A tryptophan on a helix of the target, a YCII-related domain-containing protein from Actinomycetes, was the most distinctive residue of the binding site. The site also included a helical stretch of alanines, isoleucine and charged residues, and loops bearing valine, proline and the N-terminal methionine.

Target sequence: MTRYLISFDDGAMDHIPDGDWPAVGEAAHAVTREAIAAGVWVFGGGLERQRASIVATDGTVTDGPFPETKEVVGGFCVVDVPTREEALAWAARTAAACRCAQHVRELMADPETDELLRRAATSTTKES

Starting minibinder, 78 residues: SDKKKKKAYRQRMKLWAELEKKSPKAYDAFIDVAADMQISGNYDRELTDEDVKGLSKDQIKLLKKFLKKHVKIVRAAQ

Co-folded model of the target and the binder:
Amino acid sequence: MTRYLISFDDGAMDHIPDGDWPAVGEAAHAVTREAIAAGVWVFGGGLERQRASIVATDGTVTDGPFPETKEVVGGFCVVDVPTREEALAWAARTAAACRCAQHVRELMADPETDELLRRAATSTTKES
Amino acid sequence: SDKKKKKAYRQRMKLWAELEKKSPKAYDAFIDVAADMQISGNYDRELTDEDVKGLSKDQIKLLKKFLKKHVKIVRAAQ
């Protein structure tokens, strides 16, 4: 299993007529329900178009994005699937539902972080 | 294991394609129940009147049959 980031640019959905938004939302949530049911949904959501911030290594906060930034993420999800071809299939469903192109990028494997998250989930289950 | 998860994923996708072809309405109900099972962790849940709302008797039979197969595949991967 490999994790993939599926994302679209901020502004990519601006062409959608206001009256169509309920149908788009329903279609997007239908894809999310399918991904949850398949056990491949990790996390995702839309991003607010409010102020972006840049935090430097010394903790200094300034307004973002950087002036040279050409693409800003508008929304994303992460799916955990057997192959890249299957990630592209989920991206195609998402592109149809959201009515915009989806970027697909492979996440790096991180066994150390995966182990930390597994231990945290086990500890929470025991306390419940 | 990763091997078990991949096998279970492929088995589920094959099962789902079959159900969707037989009945899109039963498939939609199946997805809602399967998503709820995944979220809750309760794979022993019973179908409610709301789960089967608008389905014919034959569609409810398909839903029950395919949910049993789905649960068997999920449990085999645990």

Every structure and effect on binding described here came from computation, not experiment.

## Design 1: Lys6 to His

Lys6, in the binder's first helix, lay against target Met1 and Pro82. The swap to histidine was predicted to make the binder bind about as well as before. His6 kept both contacts and hydrogen-bonded to the Met1 backbone, while binder Asp2 lost its own bond there, perhaps an even trade. The starting design remained the current lead.

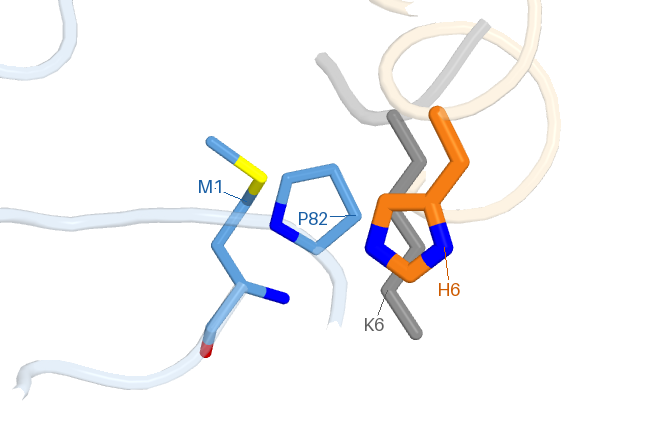
Lys6 to His, with the old side chain gray, the new one orange, and target Met1 and Pro82 blue. These views use one predicted model apiece and draw its polar contacts as dashes; only those that persist from model to model count as bonds in the text.

## Design 2: Tyr9 to Met

Binder Tyr9, a turn further along, rested on target Val40, Pro82 and Glu86 and hydrogen-bonded to Trp90. With methionine there, the modelled association was favored over that of the current lead. Met9 kept the packing without the hydrogen bond, and binder Lys6 reached target Thr83. A flexible nonpolar chain may have let the helix settle differently. This design became the current lead.

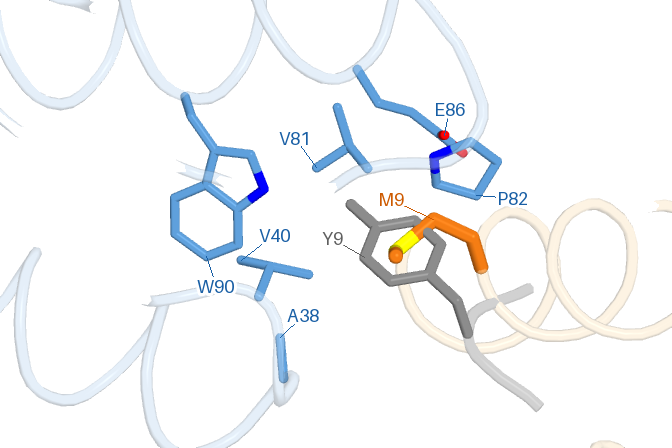
Tyr9 to Met, with target Val40, Pro82, Glu86 and Trp90.

## Design 3: Arg10 to Phe

Arg10, in the binder's first helix, only grazed target Glu86. For predicted binding, the swap to phenylalanine was essentially neutral, and it was not kept. The ring found no lasting partner, and a new salt bridge from binder Arg12 to target Glu86 brought no evident gain.

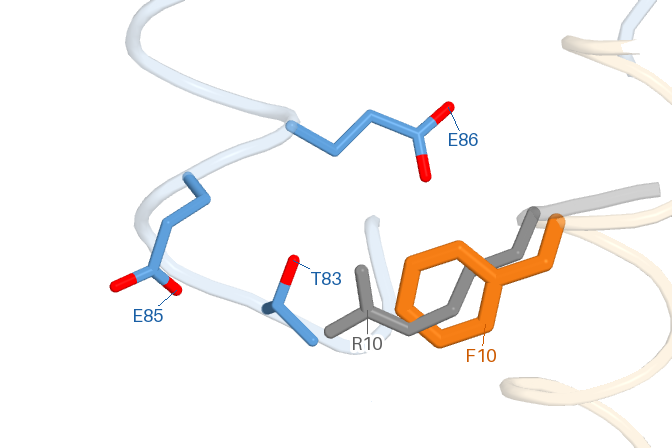
Arg10 to Phe, with target Thr83, Glu85 and Glu86.

## Design 4: Gln59 to Glu

Gln59, in the binder's third helix, had no stable contact with the target. The computed affinity of the glutamate variant came out about even with the current lead, which stayed. Glu59 also made no stable contact, probably leaving its charge too remote to matter.

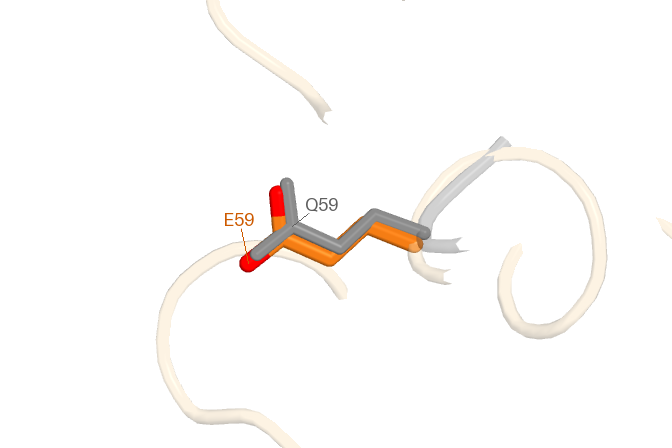
Gln59 to Glu, with no target residue near enough to draw.

## Design 5: Ile31 to Leu, Asp32 to Glu, Ile39 to Met

In the binder's second helix, Ile31 touched target Arg33, Glu34 and Ala37, Asp32 formed a salt bridge with target Arg33, and Ile39 met target Ile36. The triple swap was predicted to underperform the current lead badly and was dropped. No reliable bound arrangement emerged. Each swap preserved chemical character, so shape may matter here, though none could be blamed individually.

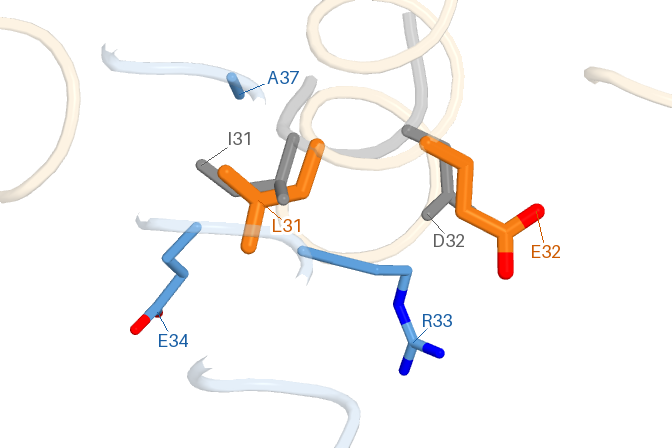
Ile31 to Leu and Asp32 to Glu, with target Arg33, Glu34 and Ala37.

## Design 6: Arg10 to Lys, Arg12 to Gln, Tyr27 to Asp

Binder Arg10 brushed target Glu86, Arg12 lay on target Ala38, and Tyr27, in the second helix, packed against and hydrogen-bonded to target Glu34. Together the swaps made predicted binding far worse and were discarded. The binder could not be placed with confidence. Aspartate might repel target Glu34, but that swap was not isolated.

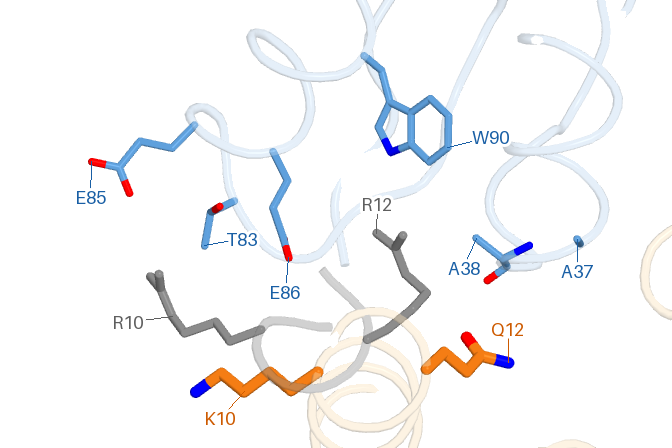
Arg12 to Gln and Arg10 to Lys, with target Ala38, Glu86 and Trp90.

## Design 7: His70 to Val

His70, in the binder's third helix, made glancing contact with target Ala37. With valine, the modelled association was strongly disfavored, and the current lead stood. Val70 had no steady partner. Elsewhere, the binder's first helix gained contacts with target Glu86 and Trp90 and lost others with Met1 and Thr83. These shifts did not explain so large a loss.

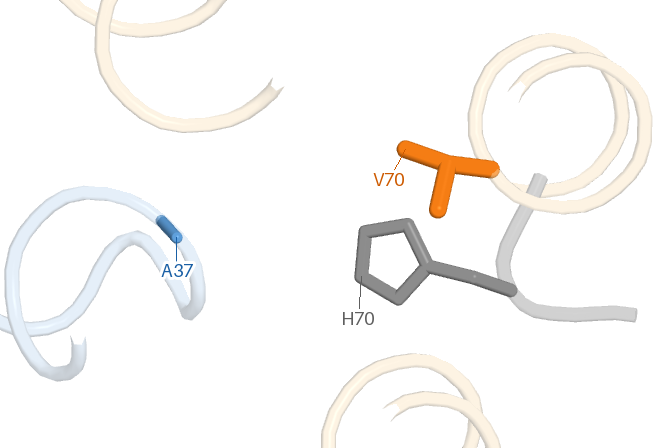
His70 to Val, with target Ala37.

## Design 8: Arg10 to Phe, Ala34 to Leu, Gln38 to Arg

Binder Arg10 skimmed target Glu86. In the binder's second helix, Ala34 just reached target Ala37, and Gln38 lay against target Ile36 and Gly39. For computed binding, the combination was highly detrimental and was rejected. Phe10 stayed unengaged, but Leu34 packed against target Ala37, and Arg38 hydrogen-bonded to the backbone of target Ala37 and Ala38. The added contacts did not account for the result, although larger side chains may have crowded the helices.

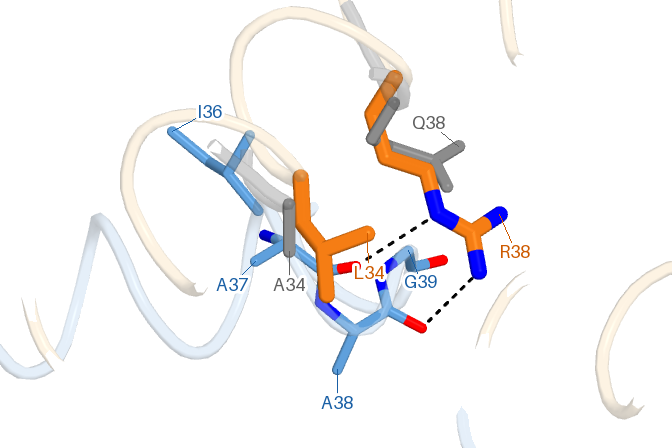
Gln38 to Arg and Ala34 to Leu, with target Ile36, Ala37, Ala38 and Gly39.

## Design 9: Asp2 to Tyr, Tyr27 to Arg, Ile31 to Lys

Binder Asp2 hydrogen-bonded to the backbone of target Met1, while binder Tyr27 and Ile31 together covered target Arg33, Glu34 and Ala37. The variant's predicted affinity came out far behind, and the current lead was retained. No dependable complex was modelled. Placing positive charges near target Arg33 while giving up packing was one possible cause.

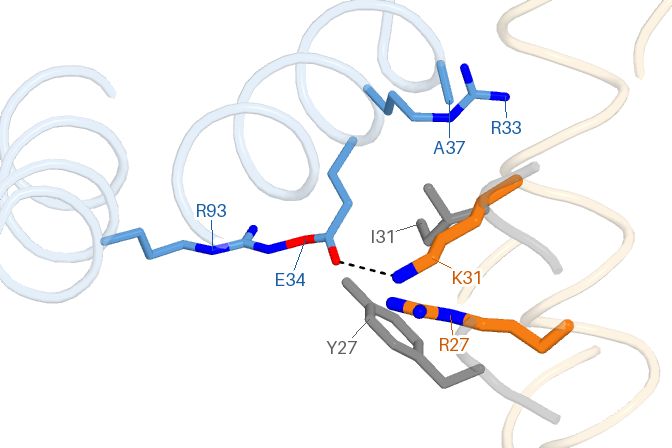
Ile31 to Lys and Tyr27 to Arg, with target Arg33, Glu34, Ala37 and Arg93.

## Design 10: Met9 to Tyr, Arg10 to Phe, Trp16 to Leu

Along the binder's first helix, Met9 touched target Val40, Pro82 and Glu86, Arg10 grazed target Glu86, and Trp16 covered target Glu34, Ala37 and Ala38. With all three swaps, the binder was predicted to outperform the current lead, and replaced it.

Tyr9 kept the packing, added target Val81, and hydrogen-bonded to target Glu86 and Trp90. Phe10 now lay on target Pro82 and Glu86, and binder Met13 met target Trp90, but Leu16 scarcely reached target Ala38. Since Phe10 had been neutral beside Met9, the neighboring rings may have cooperated, though no swap could be credited alone.

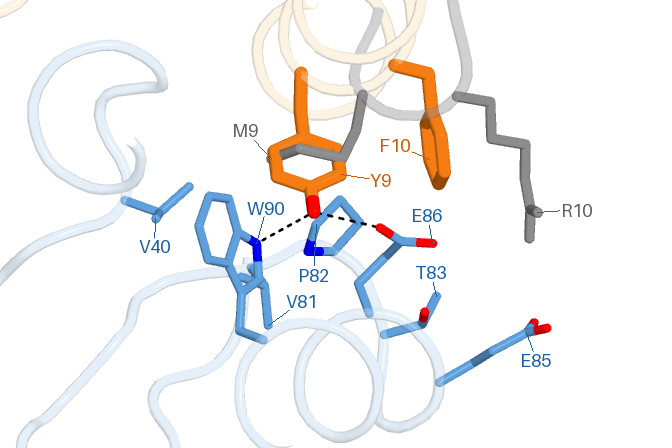
Met9 to Tyr and Arg10 to Phe, with target Val40, Val81, Pro82, Glu86 and Trp90.

## Design 11: Met13 to Tyr

Met13, in the binder's first helix, leaned on target Trp90. Tyrosine made modelled binding much worse and was not adopted. Tyr13 lost the tryptophan and only brushed target Glu86 and Arg93, while binder Tyr9 and Phe10 both lost some packing. The rigid ring probably could not fit where methionine bent against the indole.

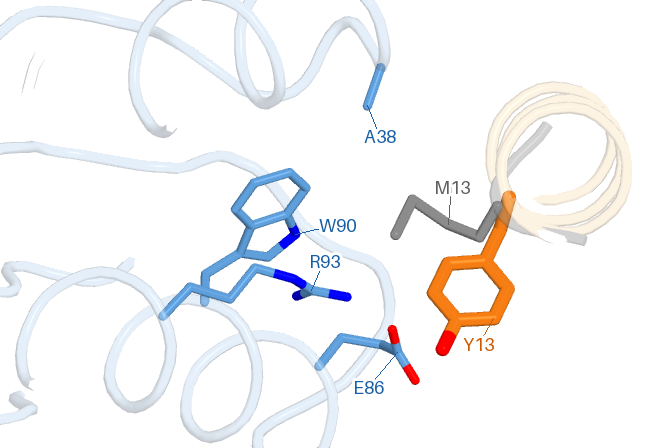
Met13 to Tyr, with target Ala38, Glu86, Trp90 and Arg93.

## Design 12: Tyr9 to Ile

Binder Tyr9 sat against target Val40, Val81, Pro82 and Glu86, hydrogen-bonding to Glu86 and Trp90. With isoleucine, the predicted association was heavily disfavored relative to the current lead, which stayed. Ile9 touched target Met1, Gly39, Val40 and Pro82 but missed Glu86 and Trp90. This short, branched side chain apparently lacked the reach of tyrosine or methionine.

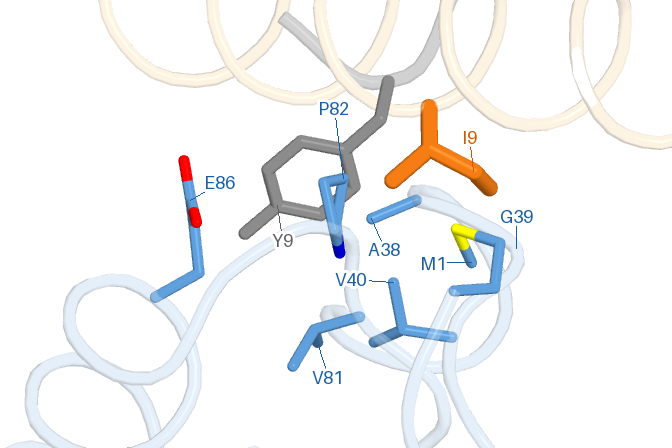
Tyr9 to Ile, with target Met1, Gly39, Val40, Pro82 and Glu86.

## Design 13: Leu16 to Phe

Binder Leu16 made only marginal contact with target Ala38. For predicted binding, phenylalanine was beneficial, and this design became the current lead. Phe16 packed against target Ala37 and Ala38, although binder Tyr9 lost target Val81. The broad ring probably covered the small alanine methyl groups better than leucine could.

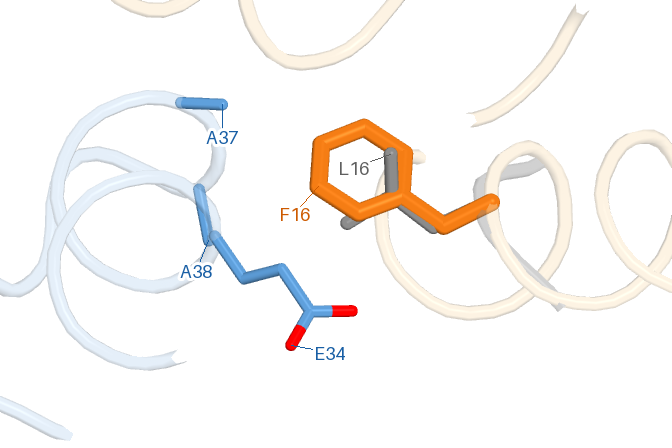
Leu16 to Phe, with target Glu34, Ala37 and Ala38.

## Design 14: Tyr9 to Glu, Ala34 to Val, Gln38 to Met

Binder Tyr9 engaged target Val40, Pro82, Glu86 and Trp90, while binder Ala34 and Gln38 touched target Ala37 and Ile36, respectively. The variant's computed affinity fell far behind that of the current lead, and it was set aside. Its placement on the target was uncertain. A carboxylate near target Glu86 and nonpolar side chains was a plausible liability, but the other swaps may have contributed.

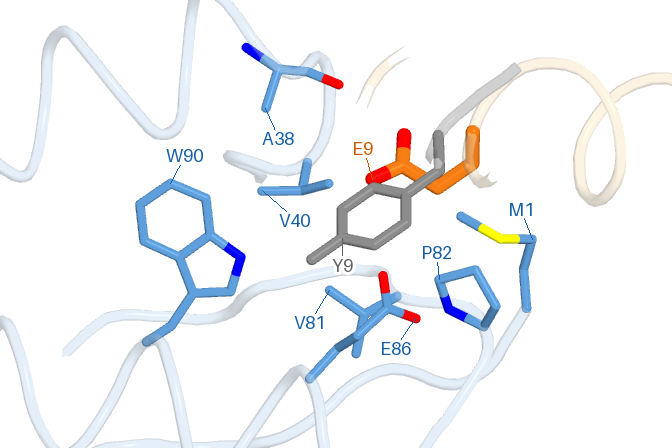
Tyr9 to Glu, with target Val40, Pro82, Glu86 and Trp90.

## Design 15: Lys5 to Arg

Lys5, early in the binder's first helix, rested on target Met1. With arginine, the binder was predicted to perform much like the current lead, which was kept. Arg5 retained the contact and added a salt bridge to target Asp80. Exposed ion pairs often barely repay the cost of shedding water, which may have applied here.

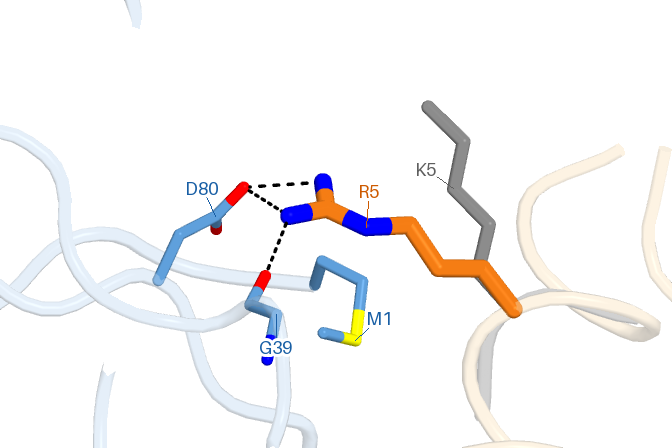
Lys5 to Arg, with target Met1, Gly39 and Asp80.

## Design 16: Tyr9 to Trp

Binder Tyr9 lay on target Val40, Pro82 and Glu86, with hydrogen bonds to Glu86 and Trp90. Tryptophan made predicted binding far worse and was rejected. Trp9 kept only the packing against Pro82 and Glu86, binder Phe10 lost its packing, and binder Met13 traded target Trp90 for Ala38. The larger ring seemingly displaced its neighbors.

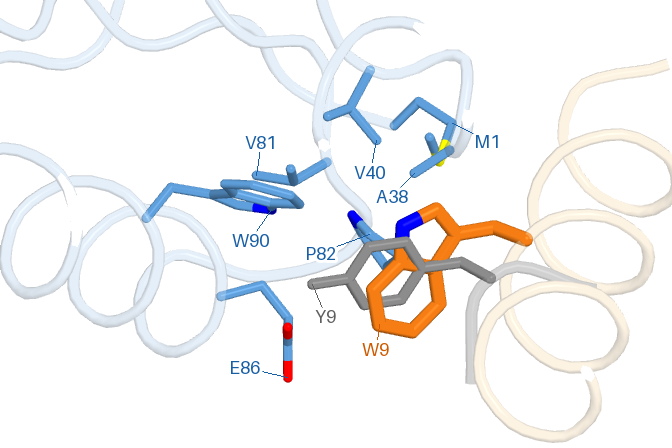
Tyr9 to Trp, with target Val40, Pro82, Glu86 and Trp90.

## Design 17: Asp32 to Asn

Binder Asp32 formed a salt bridge with target Arg33. With asparagine, the modelled association was roughly on par with that of the current lead, so aspartate stayed. Asn32 hydrogen-bonded to the same arginine, suggesting that an uncharged polar partner sufficed.

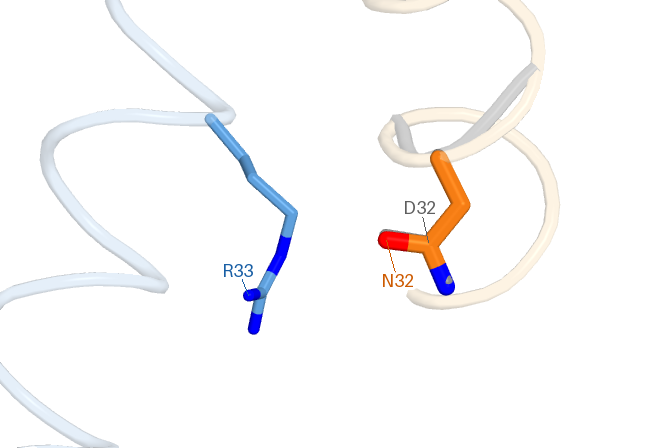
Asp32 to Asn, with target Arg33.

## Design 18: Arg12 to Val

Binder Arg12 hydrogen-bonded to the backbone of target Ala38. For computed binding, valine was about neutral and was not carried forward. Val12 packed against that alanine instead. Target Ala37 gained contacts with binder Gln38 and His70 but lost those with binder Ile31, Ala34 and Ala35, changes that may have offset each other.

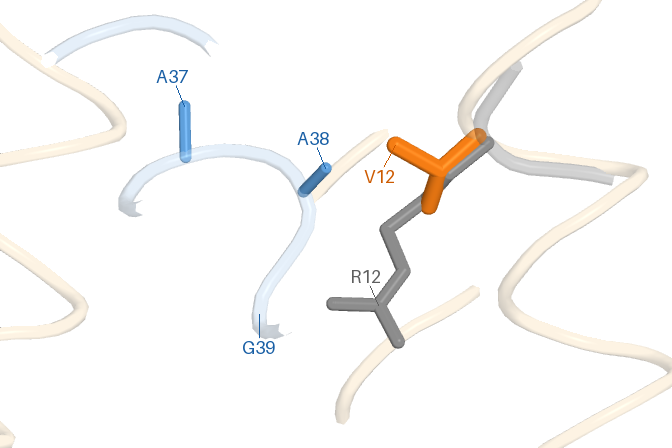
Arg12 to Val, with target Ala37, Ala38 and Gly39.

## The resulting binder

Design 13 was the best overall, with predicted binding far better than that of the starting design. Its net swaps were Arg10 to Phe and Trp16 to Phe. Its interface was modelled with confidence, although binder Glu20 lay near the like-charged target Glu34.

Final sequence: SDKKKKKAYFQRMKLFAELEKKSPKAYDAFIDVAADMQISGNYDRELTDEDVKGLSKDQIKLLKKFLKKHVKIVRAAQ

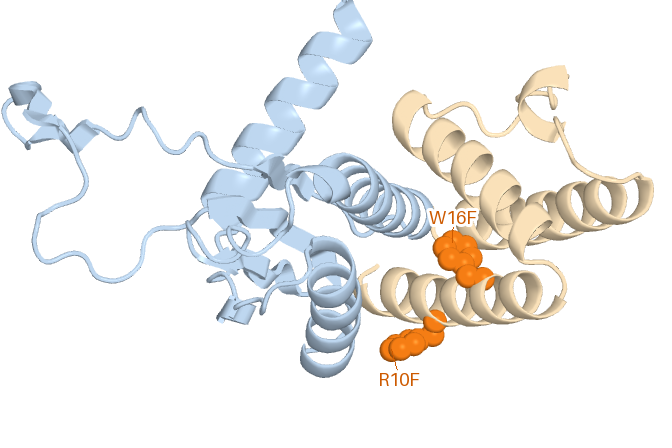
The final complex, with the target pale blue, the binder pale orange, and the changed side chains, Phe10 and Phe16, as orange spheres.

The predictions favored a first helix that covered target Val40, Pro82, Glu86 and Trp90 with binder Tyr9, Phe10 and a flexible Met13. Position 9 appeared to need reach without excess bulk. Methionine beat tyrosine in the starting context, tyrosine served beside Phe10, and isoleucine and tryptophan fared far worse. At position 16, phenylalanine suited target Ala37 and Ala38 better than leucine did.

In the binder's second helix, the predictions favored keeping Tyr27 against target Glu34, nonpolar Ile31 and Ile39 along the target helix, small alanines at 34 and 35, and a polar partner for target Arg33 at 32. They disfavored combinations that added bulk or charge to this face, as well as tyrosine at binder position 13 and valine at 70. Extra salt bridges at the rim offered no predicted advantage.